# Nanobody changes against a phage integrase SAM-like domain

The target is the N-terminal phage integrase SAM-like domain-containing protein from Bacillota.

Target sequence: MTFADFIQLYMKDFEERVKPSTKANKVHPIELKIILFFGKKVLEGIKPTDVHKWQNELKNYRNKNSEGYSETYLRSINNQLTAIFNYAVKYYGLKENPCHKAGTSL

Starting nanobody, numbered sequentially along the chain: QVQLQESGGGLVQPGGSLRLSCAASGDTSGILVQGWYRQSPGKQRELVATIIIGGLTHHVYSVKGRFTISRENAKNAWYLQMNSLKPEDTGVYYCHAAESITTDSWGQGTQVTVSS

A model of the two together, with the target as the first chain:
Amino acid sequence: MTFADFIQLYMKDFEERVKPSTKANKVHPIELKIILFFGKKVLEGIKPTDVHKWQNELKNYRNKNSEGYSETYLRSINNQLTAIFNYAVKYYGLKENPCHKAGTSL
Amino acid sequence: QVQLQESGGGLVQPGGSLRLSCAASGDTSGILVQGWYRQSPGKQRELVATIIIGGLTHHVYSVKGRFTISRENAKNAWYLQMNSLKPEDTGVYYCHAAESITTDSWGQGTQVTVSS
């Protein structure tokens, strides 16, 4: 299954476990950056090098006004990706979390 | 490769409603995220709502409960139902489609004006 297919399962399960306010504040902006990079990739084929490339692309991103993401936001989005893969390991049979060997984005 | 066209903007009184439509053409098969953004006078373009592949939606706090994003995949279209409109909702609304962080498309924008 692709990462996009998995995210549908993750978000359904996550919504059943958390209050709406936590979901609204923590999950959705992070999902856009995650799904846009990993969405078409096969879940079990995602490697630590893919995670590292994703981290670097986010760190180097600039909008039309030359503004990048804050360090707090980059840290939050990296933590969310880690949590998504931990969930896949725990409940959906993924062998290992690729974030564990990719290092920190900051 | 993807072209987007908004419609449905206009002038409305506070408390009124509008429905925005975005029609996509070209090769839409790679789109993972569809959305609506707005730009108020003197401000940066800001996210309003998104819908991702698989149907999960997100609305920013300021519009939650008043605006609803929806999608018709068979028509390559998505919509923004805007209820209980306020003067601060005034701005140019853009539809957006993204295949990746670096590959996305924007519409031309449609004006929404909320005033007495």

All structures and binding outcomes here are computed predictions, untested by experiment.

## H58I+S100M

Q: Is H58I+S100M likely to hurt the interaction with the target?

A: Yes, it is predicted to hurt badly, so the starting design remains the parent. Binder H58 in CDR2 rests against target H28, and S100 in CDR3 grazes target L36. With both made hydrophobic, the mutant has no reliable placement, and either change could be responsible.

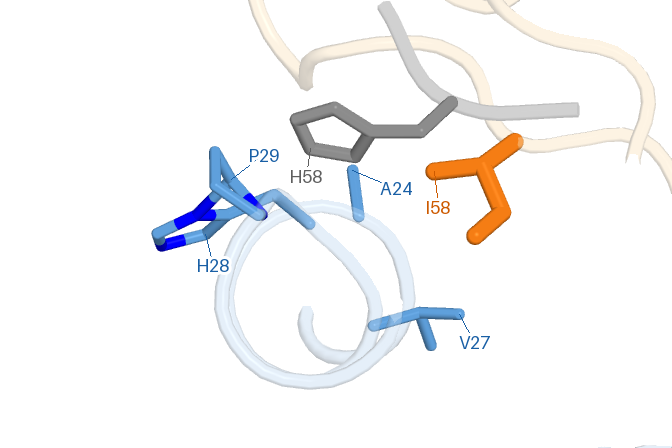
H58I near target A24, V27, H28 and P29, with the old side chain gray, the new one orange and target residues blue. These views use one predicted model apiece and draw its polar contacts as dashes; some don't hold up in repeat predictions, and the text doesn't count them.

## I101L+T102S

Q: Does I101L+T102S cost any binding?

A: No, it gains predicted binding and becomes the parent. In CDR3, I101 only brushes the target, whereas L101 settles against target K33, L36, F37, E57 and L58. Leucine branches farther from the backbone, which may help it reach this partly hydrophobic patch. Position 102 makes no lasting contact either way, though its contribution cannot be separated out.

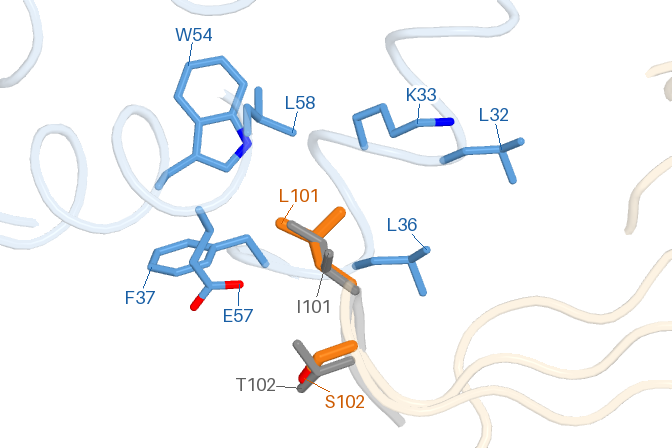
I101L+T102S with target K33, L36, F37, E57 and L58.

## I52A

Q: Where does I52A land relative to the parent?

A: On par in predicted binding, so the parent stays. Alanine at this CDR2 position still meets target I35. Binder G54 gains a backbone hydrogen bond to target Q8, while binder L56 loses Q8 and L101 loses target E57. Isoleucine's bulk appears dispensable.

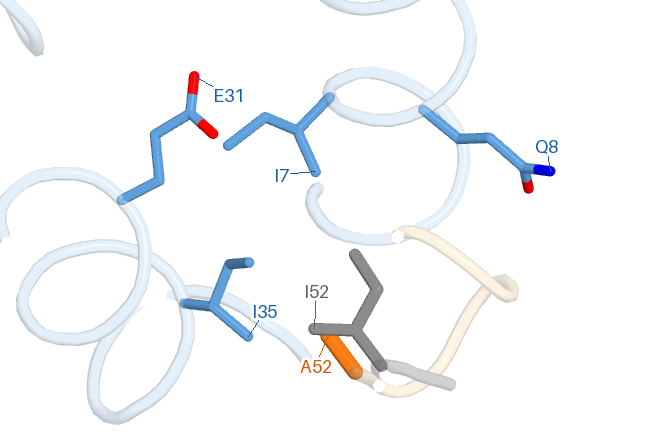
I52A with target I7, Q8, E31 and I35.

## G54Q+L101W

Q: Should G54Q+L101W be considered a downgrade?

A: Yes, a predicted downgrade, and it is dropped. Binder G54 in CDR2 skims target Q8, and L101 occupies the patch around target F37. The mutant's binding position is uncertain. Tryptophan may be too large for the patch, or the loop may need glycine's flexibility.

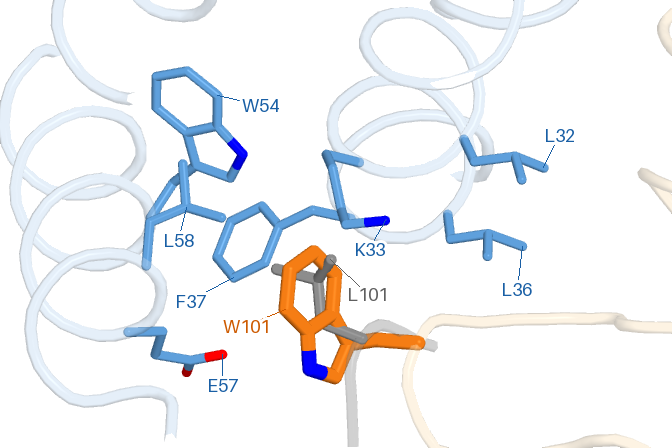
L101W with target K33, L36, F37, W54, E57 and L58.

## T50E+A98I

Q: Is T50E+A98I likely to harm the interaction?

A: Yes, severely in the prediction, and the parent stays. Binder T50 in CDR2 lies against target L32, and A98 in CDR3 against target L36. The mutant cannot be placed convincingly. A charge beside one leucine or extra bulk beside the other could explain it.

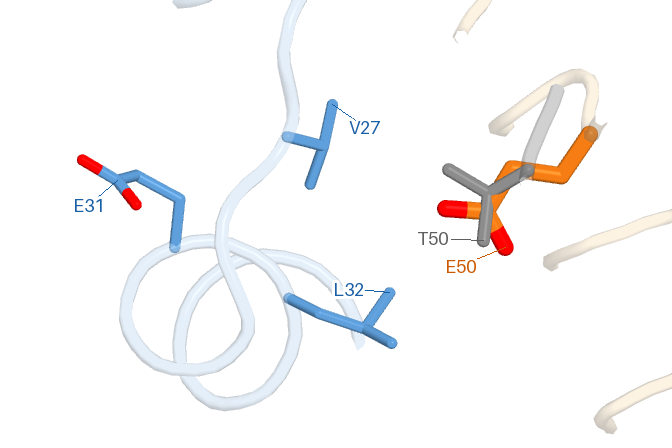
T50E with target V27, E31 and L32.

## L32Q+H59Y

Q: Does L32Q+H59Y cost anything in binding?

A: No, predicted binding holds about level, and the parent is kept. Binder L32 in CDR1 leans on target L36 and K40. Glutamine keeps the K40 contact and hydrogen-bonds to the backbone of both, perhaps offsetting lost hydrophobic contact. Position 59 in CDR2 engages the target in neither form.

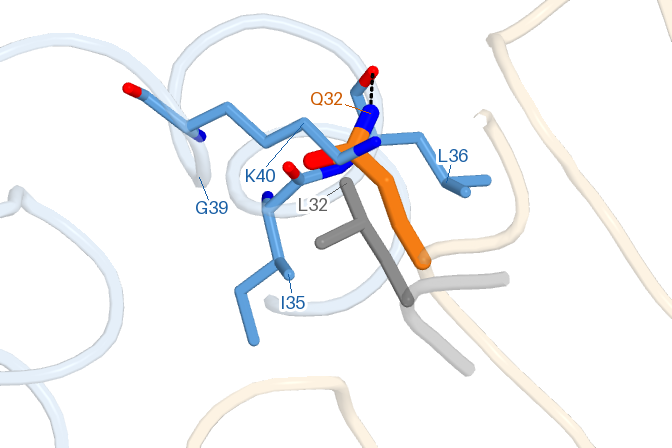
L32Q with target I35, L36, G39 and K40.

## I52L

Q: Where does I52L land against the parent?

A: About level in the prediction, so it is not adopted. Leucine keeps the contact with target I35, although binder L56 loses target Q8 and L101 loses target L58. Together with I52A, this suggests that position 52 accepts various aliphatic shapes.

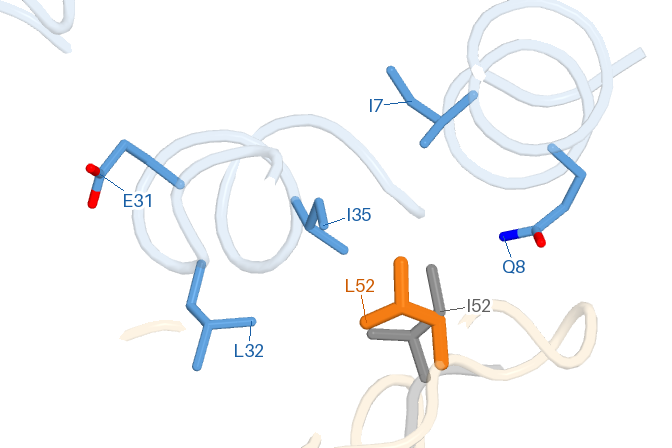
I52L with target I7, Q8, E31, L32 and I35.

## S100I

Q: Does S100I count as a downgrade?

A: Yes, a large predicted downgrade, and it is discarded. Serine only grazes target L36, yet isoleucine alone leaves the complex without a dependable arrangement. So light a contact does not explain this; a larger side chain may disturb CDR3 next to L101.

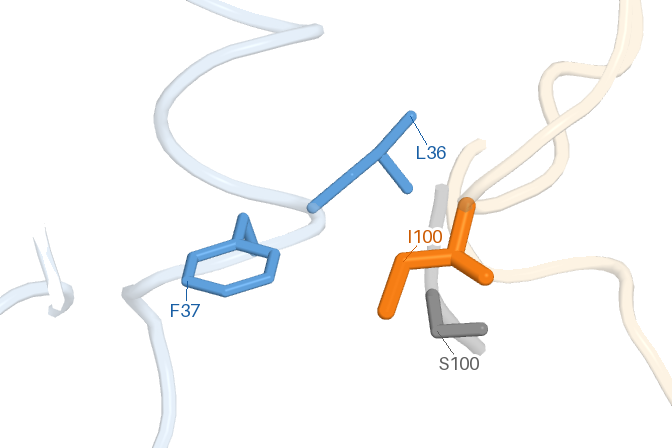
S100I with target L36 and F37.

## L32D+I53Y

Q: Is L32D+I53Y likely to hurt the interaction?

A: Yes, it is expected to hurt greatly, and the parent stays. Binder L32 contacts target L36 and K40, while the backbone of I53 in CDR2 hydrogen-bonds to target Q8. No trustworthy placement emerges for the mutant. Aspartate may suit the L36 surface poorly despite the nearby lysine, or tyrosine may displace CDR2.

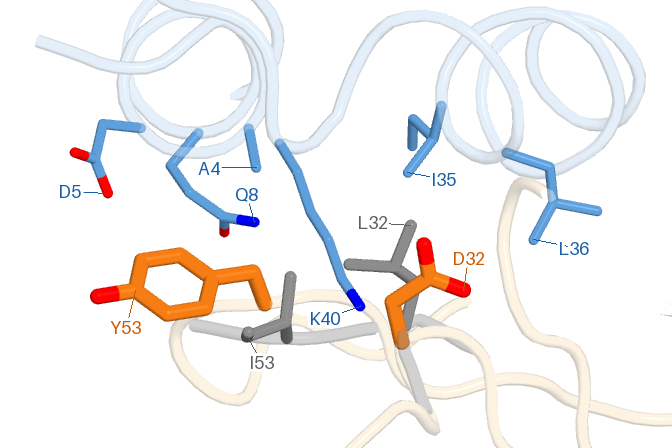
L32D+I53Y laid onto the earlier design's pose, with target A4, Q8, L36 and K40.

## E99D

Q: Does E99D cost any binding?

A: Yes, much predicted binding is lost, so the change is dropped. E99 in CDR3 has only a glancing contact with target L36. Aspartate keeps the charge and is one carbon shorter, yet the binder's position becomes uncertain. The contacts do not explain why.

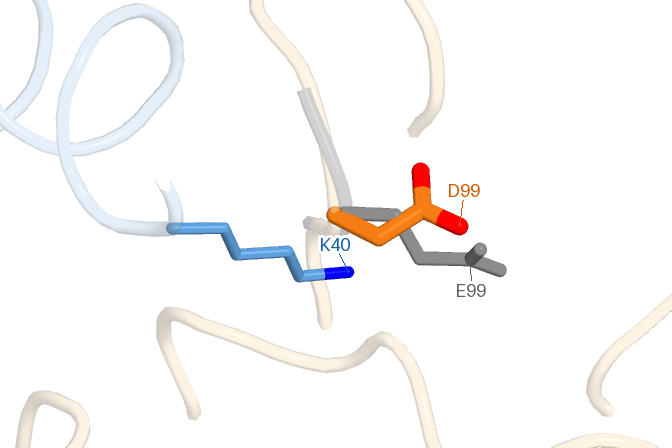
E99D with target K40.

## V33R+E99W

Q: Where does V33R+E99W land relative to the parent?

A: Far below it in the prediction, so the parent stays. V33 in CDR1 nestles against target L32 and L36, and binder E99 skirts L36. The mutant finds no convincing fit. Arginine seems ill suited to those leucines, but losing E99 could also account for the result.

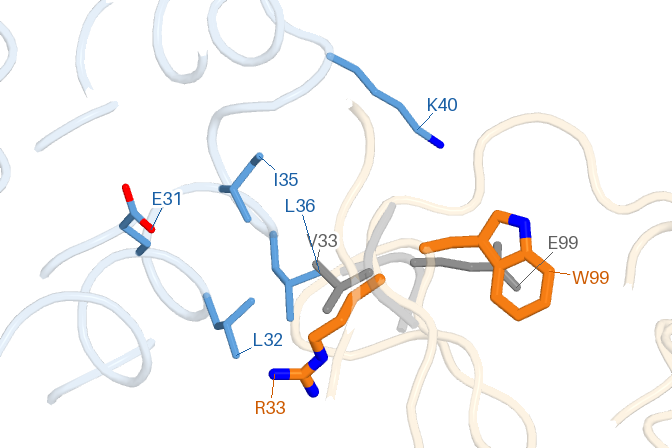
V33R+E99W with target E31, L32, I35, L36 and K40.

## L32F

Q: Should L32F be considered a downgrade?

A: Yes, a steep predicted one, and it is set aside. Binder L32 fits against target L36 and K40, but phenylalanine leaves no reliable complex. Since the glutamine mutant holds level, this site may favor a flexible, medium-sized side chain over a rigid ring.

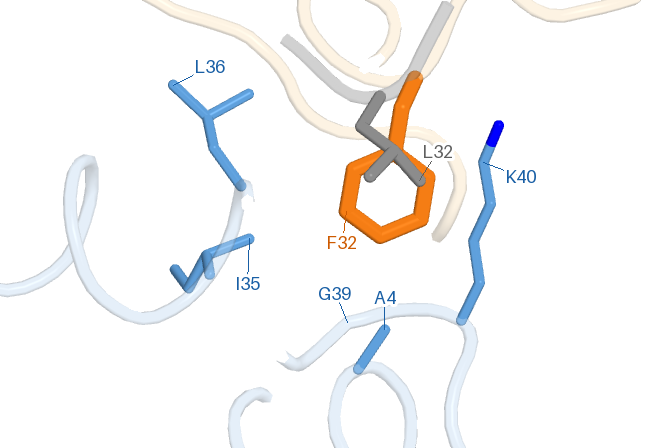
L32F with target I35, L36, G39 and K40.

## G30L

Q: Is G30L likely to harm the interaction?

A: No, the predicted interaction stays about the same, and so does the parent. This CDR1 position hydrogen-bonds to target K40 through its backbone, which leucine preserves. The new side chain also lies against K40, without evident benefit.

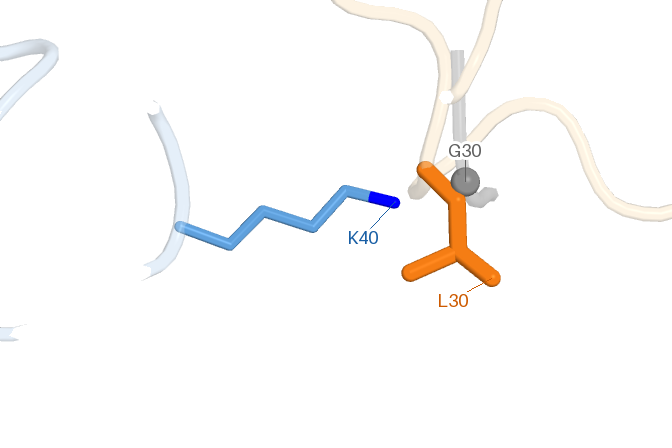
G30L with target K40.

## G30S+I31F

Q: Does G30S+I31F cost anything in binding?

A: No, it gains predicted binding and becomes the parent. Binder S30 keeps the backbone hydrogen bond to target K40, and position 31 makes no sustained contact before or after. Neighboring binder L32, however, now also reaches target I35 and G39. The pair may reshape CDR1, though neither change can be credited alone.

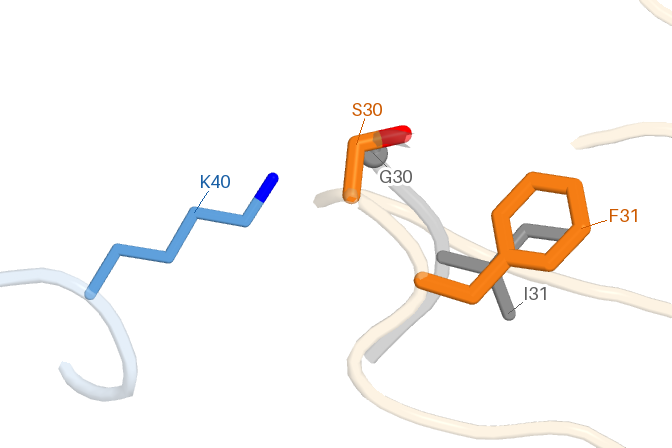
G30S+I31F with target K40.

## S100K

Q: Where does S100K land against the parent?

A: Below it in predicted binding, so it is not kept. Lysine grazes target L36 just as serine does, but binder L101 loses target F37. This supports the idea that a larger residue at 100 unsettles its neighbor.

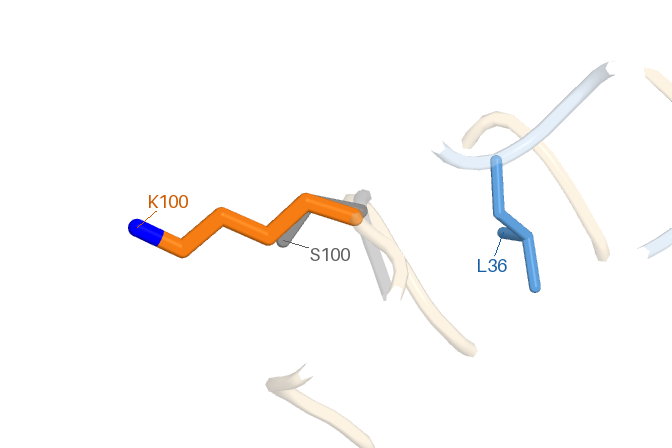
S100K with target L36.

## V33I+L101I

Q: Does V33I+L101I count as a downgrade?

A: Yes, a large predicted downgrade, and the parent stays. Binder I33 keeps target L36 but loses target L32. Binder I101 gives up leucine's broad contact and merely brushes target L36 and E57, while binder A98 also loses L36. Both changes stay hydrophobic, so shape probably matters, though their effects are not separated.

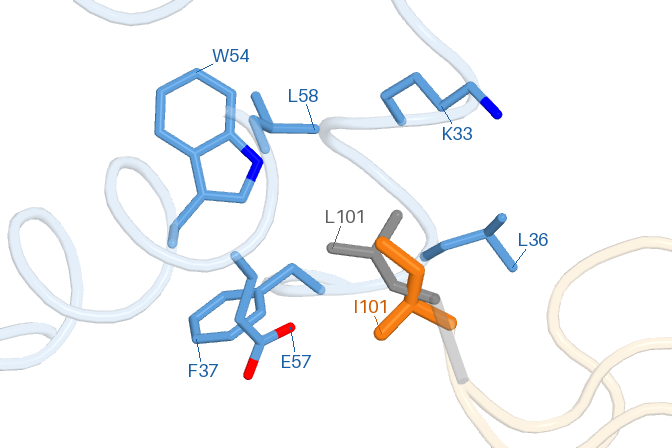
L101I with target K33, L36, F37, E57 and L58.

## I52T+S100P

Q: Is I52T+S100P likely to hurt the interaction?

A: Yes, heavily in the prediction, and it is dropped. In the parent, binder I52 meets target I35 and S100 skims target L36; the mutant cannot be positioned reliably. Proline, which constrains the backbone, is the likelier cause given the sensitivity of position 100, but a polar residue at 52 is untested alone.

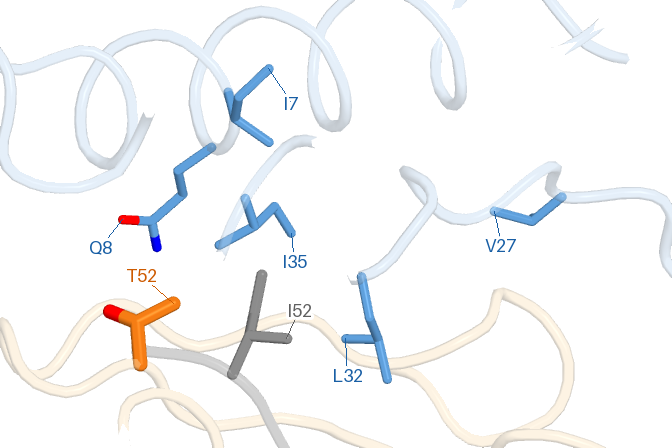
I52T with target I7, Q8, V27, L32 and I35.

## L56Y

Q: Does L56Y cost any binding?

A: No, it brings a large predicted gain and becomes the parent. L56 in CDR2 touches target Q8, M11, N25 and V27. Tyrosine lies along target Q8, M11 and K12, hydrogen-bonds to E15, and bonds to Q8 through its backbone. A ring with a polar tip seems well matched to this mixed helical surface.

Nearby, a backbone hydrogen bond to target Q8 is lost at binder I53 and gained at G55. Binder H58 picks up target A24, and framework V60 picks up target N25.

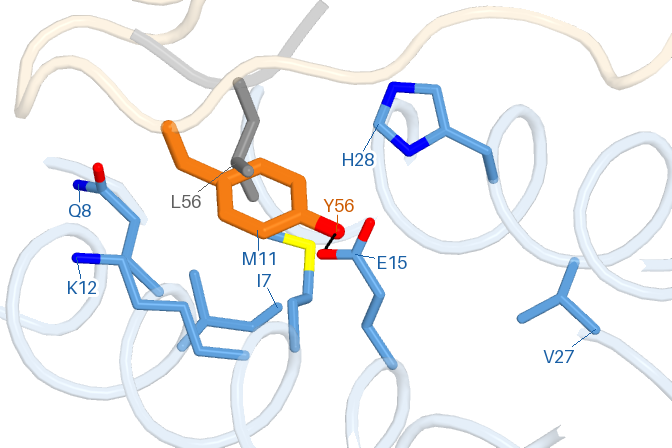
L56Y with target Q8, M11, K12, E15, V27 and H28.

## Y56R

Q: Where does Y56R land relative to the parent?

A: Below it in predicted binding, so tyrosine stays. Arginine still contacts target Q8 and M11 and forms salt bridges with target E15 and E31. However, the K12 contact and the backbone bond to Q8 disappear. Binder I52 and G55 also lose Q8, and H58 loses target A24. Charge pairing apparently cannot replace the ring's fit.

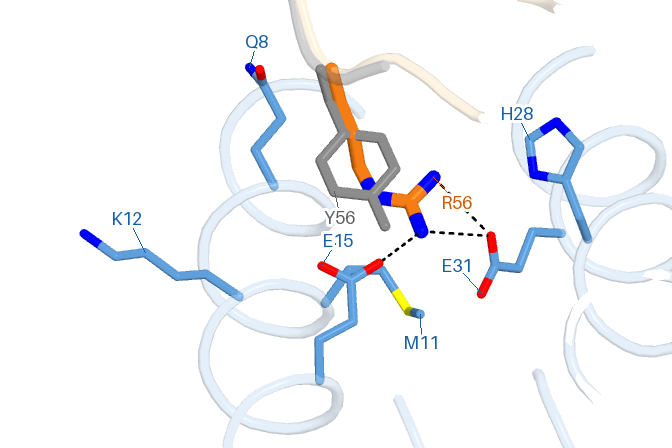
Y56R with target Q8, M11, K12, E15 and E31.

## What this target wants from a binder

The best design carries G30S+I31F+L56Y+I101L+T102S. Its predicted binding is far better than the starting design's, and its modelled interface is confident.

Final sequence: QVQLQESGGGLVQPGGSLRLSCAASGDTSSFLVQGWYRQSPGKQRELVATIIIGGYTHHVYSVKGRFTISRENAKNAWYLQMNSLKPEDTGVYYCHAAESLSTDSWGQGTQVTVSS

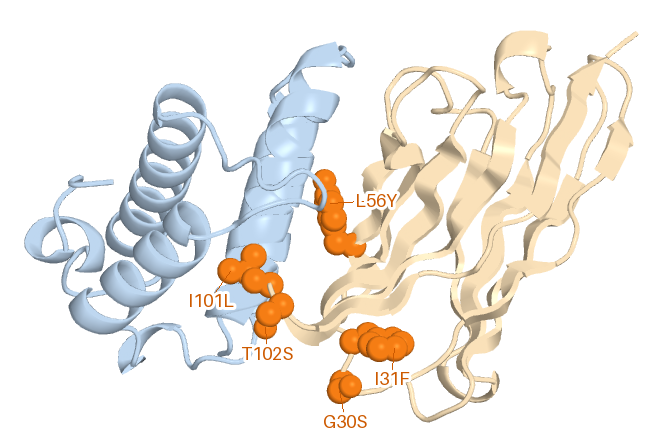
The final complex, with the target pale blue, the binder pale orange and the side chains that differ from the start as orange spheres.

The predictions favor close-fitting, mostly hydrophobic side chains around target L36: binder L32, V33, a small A98, and leucine at 101 reaching toward target F37 and L58. A mutant with glutamine at binder 32 also holds level. Position 30 bonds to target K40 through its backbone and tolerates different side chains, with S30 paired with F31 the favored combination.

In CDR2, the predictions favor tyrosine at 56, spanning target Q8, M11, K12 and E15. Binder T50 and H58 meet target H28, and position 52 accepts alanine, leucine or isoleucine against target I35. The framework also contributes in the model: binder V60 and Y61 meet target N25, Y61 lies against target P20 to T22, and K64 forms a salt bridge with target E15.

The predictions argue against phenylalanine at binder 32, arginine at 56, aspartate at 99 and larger replacements for S100, even though 99 and 100 hardly contact the target. Added charge at 32, 33 or 50 and added bulk at 98 or 101 also look unfavorable, but that evidence comes only from paired changes.